User: The target is an X8 domain-containing protein from Magnoliopsida: MAKLPALCLCLLIFSSKTWCIAKPSTDETALQNNIEYACPLVDCSKFLQPGCPCFEPDNRMNHASVAMNVFYQRNGRNKWNCDFNNSGLITLTDPSYGGCVFE
The starting design is a 93-residue minibinder: DFSEALDELFDKAYKEMEKFIKETDDEDKIYKTFESIRKRFQAFLSNFLAERAAAAAKASESEAEELEEEIEEILEQFQEKMQAFTRKLLKLV

Predicted structure:
Amino acid sequence: MAKLPALCLCLLIFSSKTWCIAKPSTDETALQNNIEYACPLVDCSKFLQPGCPCFEPDNRMNHASVAMNVFYQRNGRNKWNCDFNNSGLITLTDPSYGGCVFE
Amino acid sequence: DFSEALDELFDKAYKEMEKFIKETDDEDKIYKTFESIRKRFQAFLSNFLAERAAAAAKASESEAEELEEEIEEILEQFQEKMQAFTRKLLKLV
Repeated sequence: MAKLPALCLCLLIFSSKTWCIAKPSTDETALQNNIEYACPLVDCSKFLQPGCPCFEPDNRMNHASVAMNVFYQRNGRNKWNCDFNNSGLITLTDPSYGGCVFE
Repeated sequence: DFSEALDELFDKAYKEMEKFIKETDDEDKIYKTFESIRKRFQAFLSNFLAERAAAAAKASESEAEELEEEIEEILEQFQEKMQAFTRKLLKLV
């Protein structure tokens, strides 16, 4: 009986976390479009400025992936929130690196 | 092959969780065992995905599309096994 709540909580945490990143082959124009769409909606100024941990590496692939993921997470992780004109990839592996922690 | 490796991964994880669920009432130990399994699952996926993702970034459009479809299939199979794993664990309680 005491084990059920703890088990349920662990299973919910384990099975629920996904992230949205750009597909590896996404071209620069699409990456820029994704940044320009997502950033006003999530206010990228809070996490994608020079000096912020997730700004490096300073390229569009990274910046788009960070912004797309923040948008995805804040809109409830629905599959359509990672579409980005078929350039988004929903992943089960935490894409965080170094000091950059993806939401 | 990936399917066999995936089955072995989940079978081992299930036996580990089953042991702790049945043998201890310590919620902290159950949580820590679960976290250890989650990290192993993520490492397993990274091992199969990293080379394909790197290859897709460098490949022609048609080759990249094929590699990215393989990545999506790997993730879908893993998700299906995760759901089955969860259902099996819930039956222990």
What is the site like?

Expert: It includes a largely hydrophobic target helix spanning Ala2 to Phe14, two strand-and-loop stretches at Ile21 to Ser25 and Leu89 to Asp94, and Met61. All structures and binding outcomes here are computed, not measured in an assay.

User: What do L45D and L89I do to the binder?

Expert: They sit in its helices 2 and 3. The starting design has no reliable placement on the target, so its contacts are unknown. The mutant is a predicted loss and is dropped. It has no reliable placement either, so contacts offer no explanation.

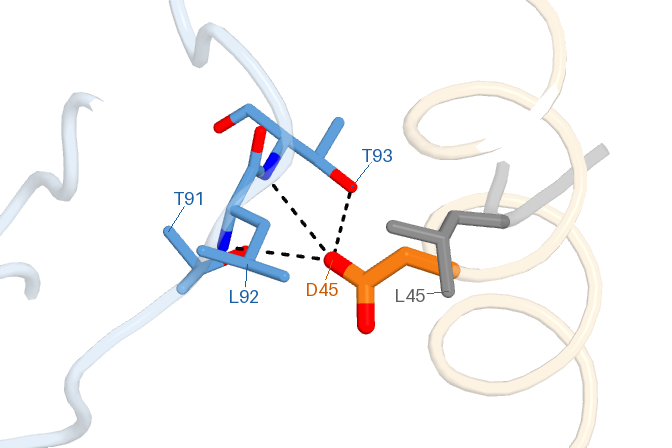
L45D near target Thr91, Leu92 and Thr93, with the old side chain gray, the new one orange and target residues blue. In every panel, a dashed line is a polar contact in that particular model; only those that persist from model to model count as bonds in the text.

User: What about I37V, S46D, E68D and I71F?

Expert: The first two lie in helix 2 and the others in helix 3, all without known partners. Together they are predicted to be damaging. The binding mode stays uncertain, and the starting design stands.

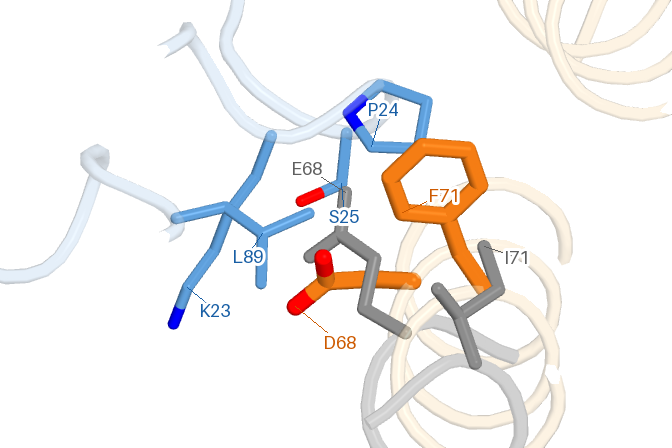
E68D and I71F near target Lys23, Pro24, Ser25 and Leu89.

User: And F34H with E68L?

Expert: These make a helix 2 ring more polar and remove a helix 3 charge, again with no contacts to go on. The pair is predicted to destabilize the complex and is set aside, with no dependable structure to say why.

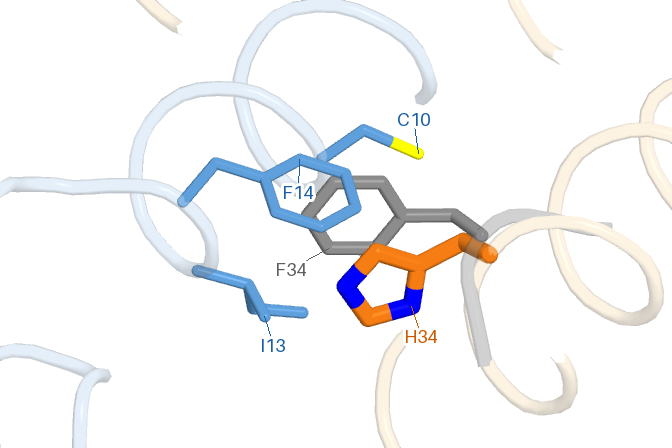
F34H near target Cys10, Ile13 and Phe14, with the old binder overlaid on the new pose.

User: How do T24S, A57E and L75I fare?

Expert: They alter a binder loop, helix 2 and helix 3, where partners are likewise unknown. The result is a predicted loss against the start, unexplained because the docking remains unresolved.

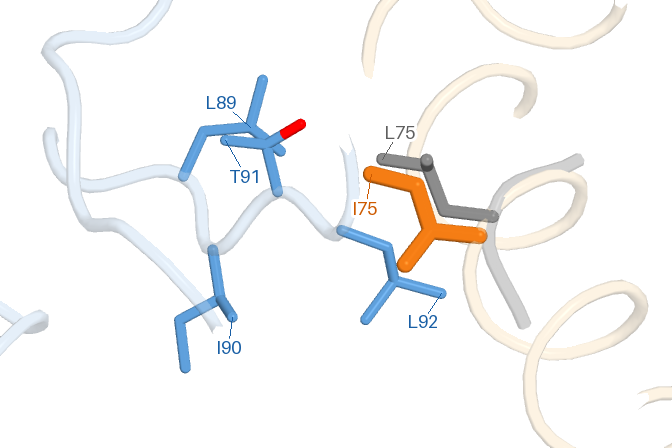
L75I near target Leu89, Ile90, Thr91 and Leu92.

User: What happens with F34L and S46H?

Expert: Both replace helix 2 residues with no assigned contacts. They are predicted to be advantageous, making this the best design so far. The binder now has a defined placement, with Leu34 against target Cys10, Leu11 and Phe14, while His46 finds no lasting partner. Leucine plausibly fits this hydrophobic helix face better than phenylalanine or histidine, though neither substitution is tested alone.

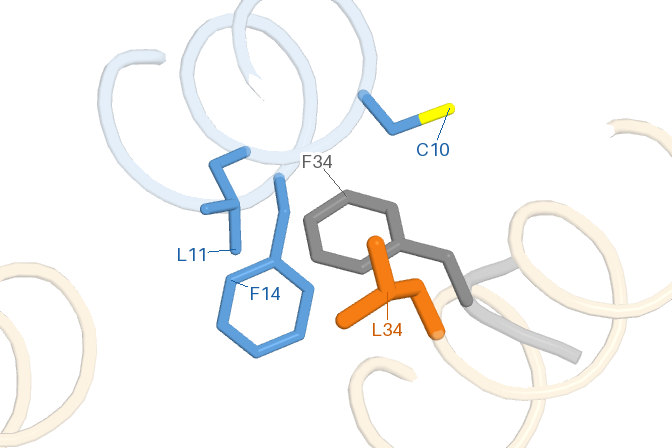
F34L beside target Cys10, Leu11 and Phe14.

User: What do K22Y and E68L do to that design?

Expert: Binder Lys22, in helix 1, has no consistent contact. Glu68 lies against target Lys23 and Pro24 and hydrogen-bonds to Ser25, including its backbone. The mutant is a large predicted loss and is discarded. Its placement becomes uncertain, perhaps because leucine cannot make those hydrogen bonds.

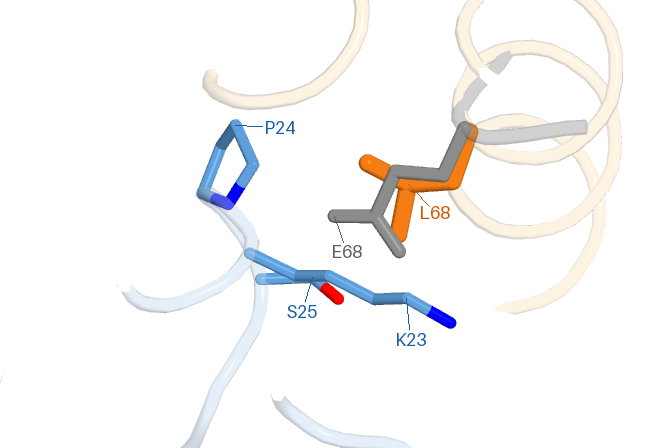
E68L near target Lys23, Pro24 and Ser25, with the mutant overlaid on the earlier pose.

User: And Y31R, L45I, A64G and L90N?

Expert: Binder Tyr31 meets target Cys10, Leu45 meets Leu92 and Thr93, Ala64 grazes Ser25, and Leu90 rests on Cys8 and Leu11. This set is predicted to be severely damaging and is not kept. No clear binding mode survives. Polar side chains facing the hydrophobic helix are a likely cause, and glycine may also weaken binder helix 3.

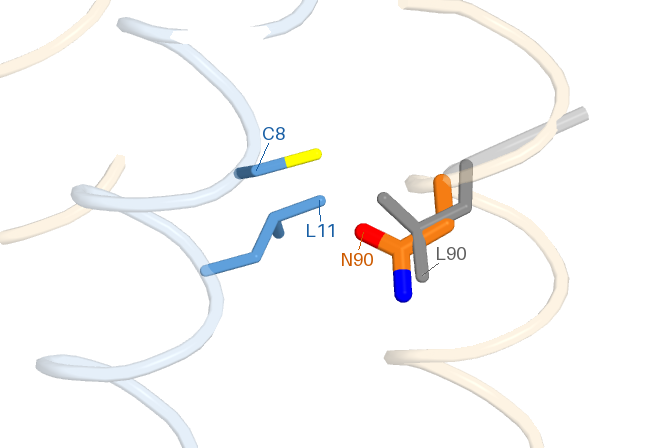
L90N near target Cys8 and Leu11, with the mutant overlaid on the earlier pose.

User: What about E66K with L75Q?

Expert: Both are in helix 3, where Glu66 has no regular partner and Leu75 touches target Leu92. They bring a large predicted gain and are carried forward. Gln75 still touches Leu92 but also hydrogen-bonds to target Thr91 and the backbone of Ile90 and Leu92. Binder Gln42 adds bonds to the backbone of target Leu92 and Asp94, although Glu72 loses its salt bridge to target Lys23. The new amide probably satisfies exposed backbone groups that leucine cannot.

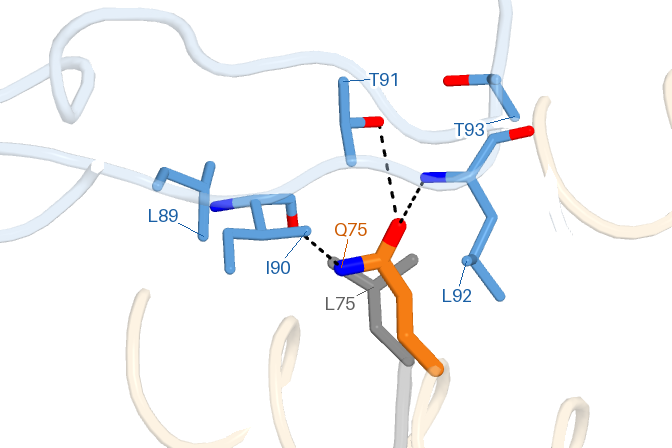
L75Q beside target Leu89 through Thr93.

User: How do E27A, R38L, A53L and A57Y do?

Expert: Along helix 2, Glu27 and Arg38 lack stable contacts, while Ala53 brushes target Pro24 and Ala57 sits against it. The four are predicted to stabilize the complex and are kept. The binder shifts: Ala27 meets target Ala2, Leu38 covers Cys10, Leu11 and Phe14, Leu53 skims Ile21, Pro24 and Leu89, and Tyr57 spans Pro24 and Met61. Binder Leu34 also reaches target Leu7, and Glu35 and Lys39 reach Phe14, while Gln42 loses its backbone bonds. Broader nonpolar packing seems to outweigh that cost, though no single substitution can take the credit.

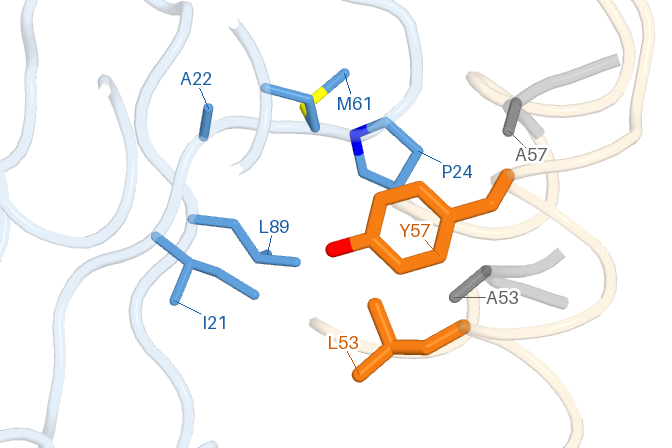
A57Y and A53L near target Ile21, Pro24, Met61 and Leu89.

User: What comes of Q42L and L90F?

Expert: Binder Gln42 now only grazes target Thr93, and Leu90 contacts Leu11. The pair is predicted to be tolerated, with no real change, and is not adopted. Phe90 spreads over target Leu4, Leu7, Cys8 and Leu11, and Leu42 brushes Leu92 and Thr93. However, binder Leu49 leaves Thr93 and Gln75 loses its bond to Thr91, which may offset the added packing.

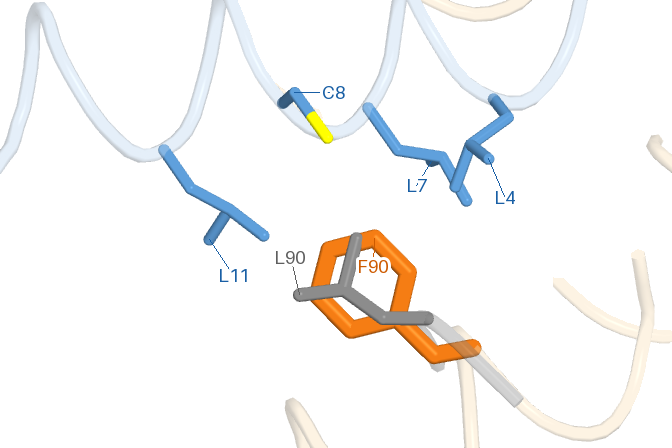
L90F beside target Leu4, Leu7, Cys8 and Leu11.

User: And L90F with E23A, Y31A and A56G?

Expert: Binder Leu90 contacts target Leu11, Glu23 has no steady partner, Tyr31 lies along Ala6, Leu9, Cys10 and Ile13, and Ala56 meets Pro24. The prediction is essentially unchanged, so the best design so far stays. Phe90 again broadens its contact, but Ala31 and Gly56 hardly reach the target, and binder Ile21 and Ile30 leave target Leu7. These effects may cancel.

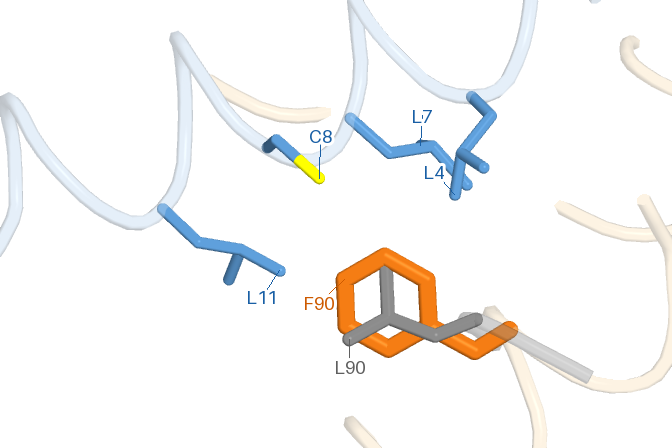
L90F in this mutant, with target Leu4, Leu7, Cys8 and Leu11.

User: What about Y31A, E35M, E61K and S62K?

Expert: Binder Tyr31 lines the target helix, Glu35 touches Phe14, Glu61 skims Ser25, and Ser62 has no regular contact. There is neither a predicted gain nor a loss, and none is retained. Ala31 gives up most of tyrosine's packing, while Met35 meets target Cys10 and Phe14 and Lys61 hydrogen-bonds to the Ser25 backbone, possibly compensating.

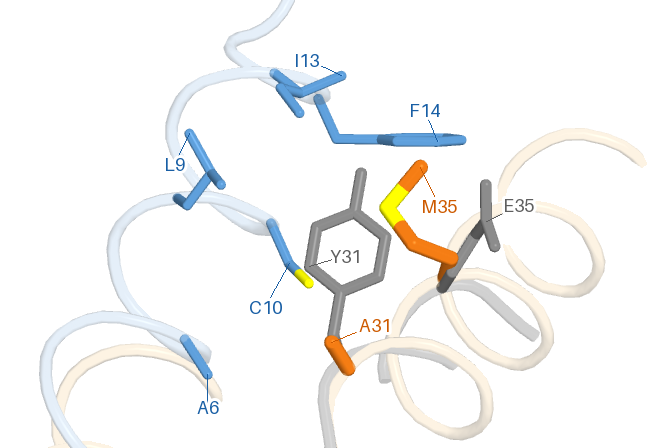
Y31A and E35M near target Ala6, Leu9, Cys10, Ile13 and Phe14.

User: How about L34V, I71M, E72W and Q75R?

Expert: Binder Leu34 nestles against target Leu7, Cys10 and Leu11, Ile71 and Glu72 touch Leu89, and Gln75 bonds along Ile90 to Leu92. The mutant is predicted to destabilize the complex greatly and is dropped. It cannot be placed reliably. Valine may be too short and arginine too long to preserve those interactions, but the four effects cannot be separated.

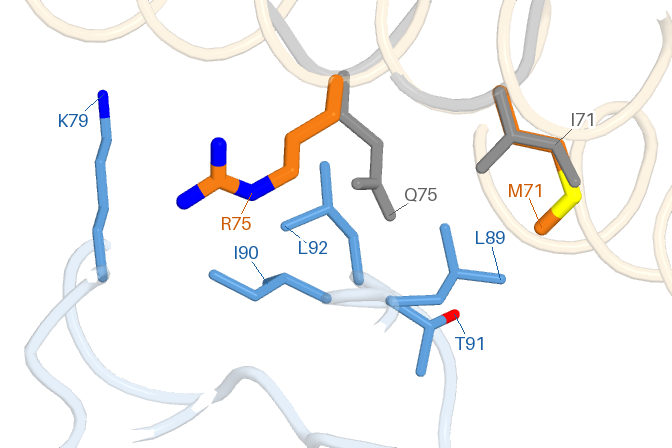
Q75R and I71M near target Lys79 and Leu89 through Leu92.

User: What do E35H and E68R do?

Expert: Binder Glu35 touches target Phe14, and Glu68 bonds to Ser25 beside Lys23 and Pro24. The outcome is a large predicted loss, so neither is kept. His35 still touches Phe14, but Arg68 loses the Ser25 bonds and lies against target Leu89 and the positively charged Lys23. Repulsion and the missing bonds probably outweigh new hydrogen bonds elsewhere.

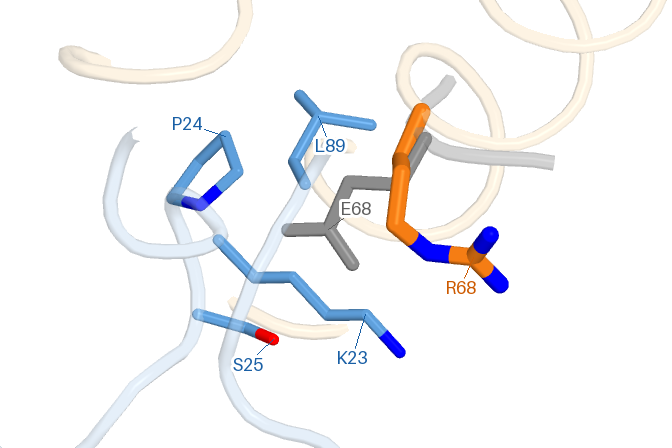
E68R beside target Lys23, Pro24, Ser25 and Leu89.

User: And Q42L, L49V and L90F together?

Expert: In binder helix 2, Gln42 grazes target Thr93 and Leu49 presses on it, while Leu90 in helix 3 contacts Leu11. The combination is predicted to be advantageous and becomes the best design so far. Phe90 covers target Leu4, Leu7, Cys8 and Leu11, Leu42 brushes Phe14, Leu92 and Thr93, and Val49 just reaches Thr93. Binder Gln75 loses its Thr91 bond. Since Q42L and L90F were neutral as a pair, L49V makes the difference in this background, though the contacts do not show why.

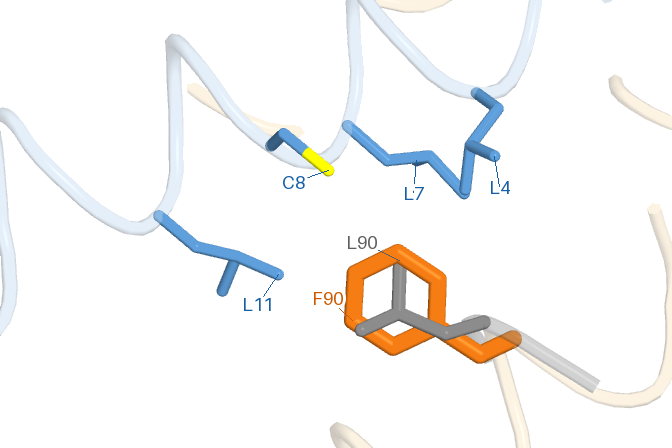
L90F facing target Leu4, Leu7, Cys8 and Leu11.

User: What about I74L and K88R?

Expert: Neither helix 3 residue consistently meets the target. The substitutions are predicted to be tolerated without benefit and are left out. The new side chains find no partner either, as might be expected of conservative changes outside the interface.

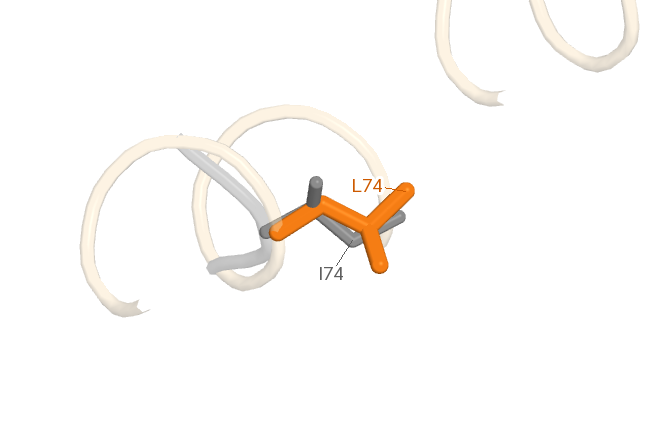
I74L, with no target residue close enough to draw.

User: How do E23A, E61K and T86A fare?

Expert: Binder Glu23 lacks a partner, while Glu61 and Thr86 lightly touch target Ser25 and Leu11, respectively. Predicted binding stays about level, and the mutant is not adopted. Lys61 bonds to the Ser25 backbone, Ala86 settles against Leu11, and binder Ile21 regains target Leu7, but these contacts apparently add little.

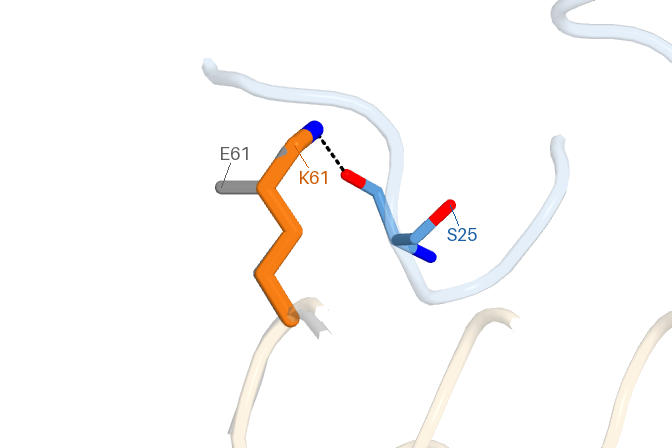
E61K beside target Ser25.

User: And A27F, I30Q, L34M and Q75H?

Expert: Binder Ala27 touches target Ala2, Ile30 touches Lys3, Leu34 sits on Leu7, Cys10 and Leu11, and Gln75 bonds to the backbone of Ile90 and Leu92. The set is predicted to be damaging and is discarded. His75 preserves those bonds and Phe27 finds target Leu4, but Gln30 and Met34 disengage, and binder Ile21, Thr24 and Asp25 lose contacts with target Lys3. The loss therefore probably arises along the target helix.

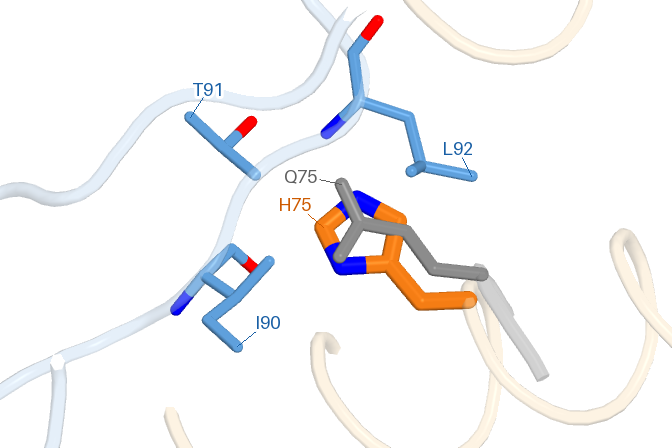
Q75H beside target Ile90, Thr91 and Leu92.

User: Which design is best overall?

Expert: It carries E27A, F34L, R38L, Q42L, S46H, L49V, A53L, A57Y, E66K, L75Q and L90F, a large predicted gain over the start, with a confidently modelled interface.

Its sequence is: DFSEALDELFDKAYKEMEKFIKETDDADKIYKTLESILKRFLAFLHNFVAERLAAAYKASESEAEKLEEEIEEIQEQFQEKMQAFTRKLFKLV

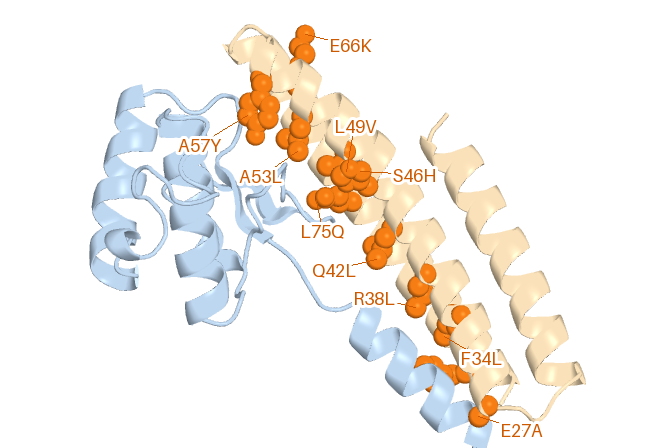
The whole final complex, with the target pale blue, the binder pale orange and side chains that differ from the start as orange spheres.

User: What does this target want from a binder?

Expert: The predictions favor hydrophobic cover for the target helix: leucines at binder positions 34 and 38 around target Cys10 and Leu11, and leucine or phenylalanine at 90. At that helix's start, target Lys3 is held by a salt bridge from binder Asp25 and by the backbone of binder Ile21 and Thr24.

On the target's strands and loops, they favor hydrogen bonds surrounded by packing. Binder Gln75 pairs with the backbone of target Ile90 and Leu92, with Leu45 resting on Leu92 and Thr93. Binder Glu68 bonds to target Ser25, while Leu53 and Tyr57 cover Pro24.

Because substitutions come in groups, the cautions are inferences. The predictions argue against leucine or a positive charge at binder position 68, replacing Leu34, putting polar side chains at 30 or 90, and crowding positions 71, 72 and 75 with longer or bulkier residues.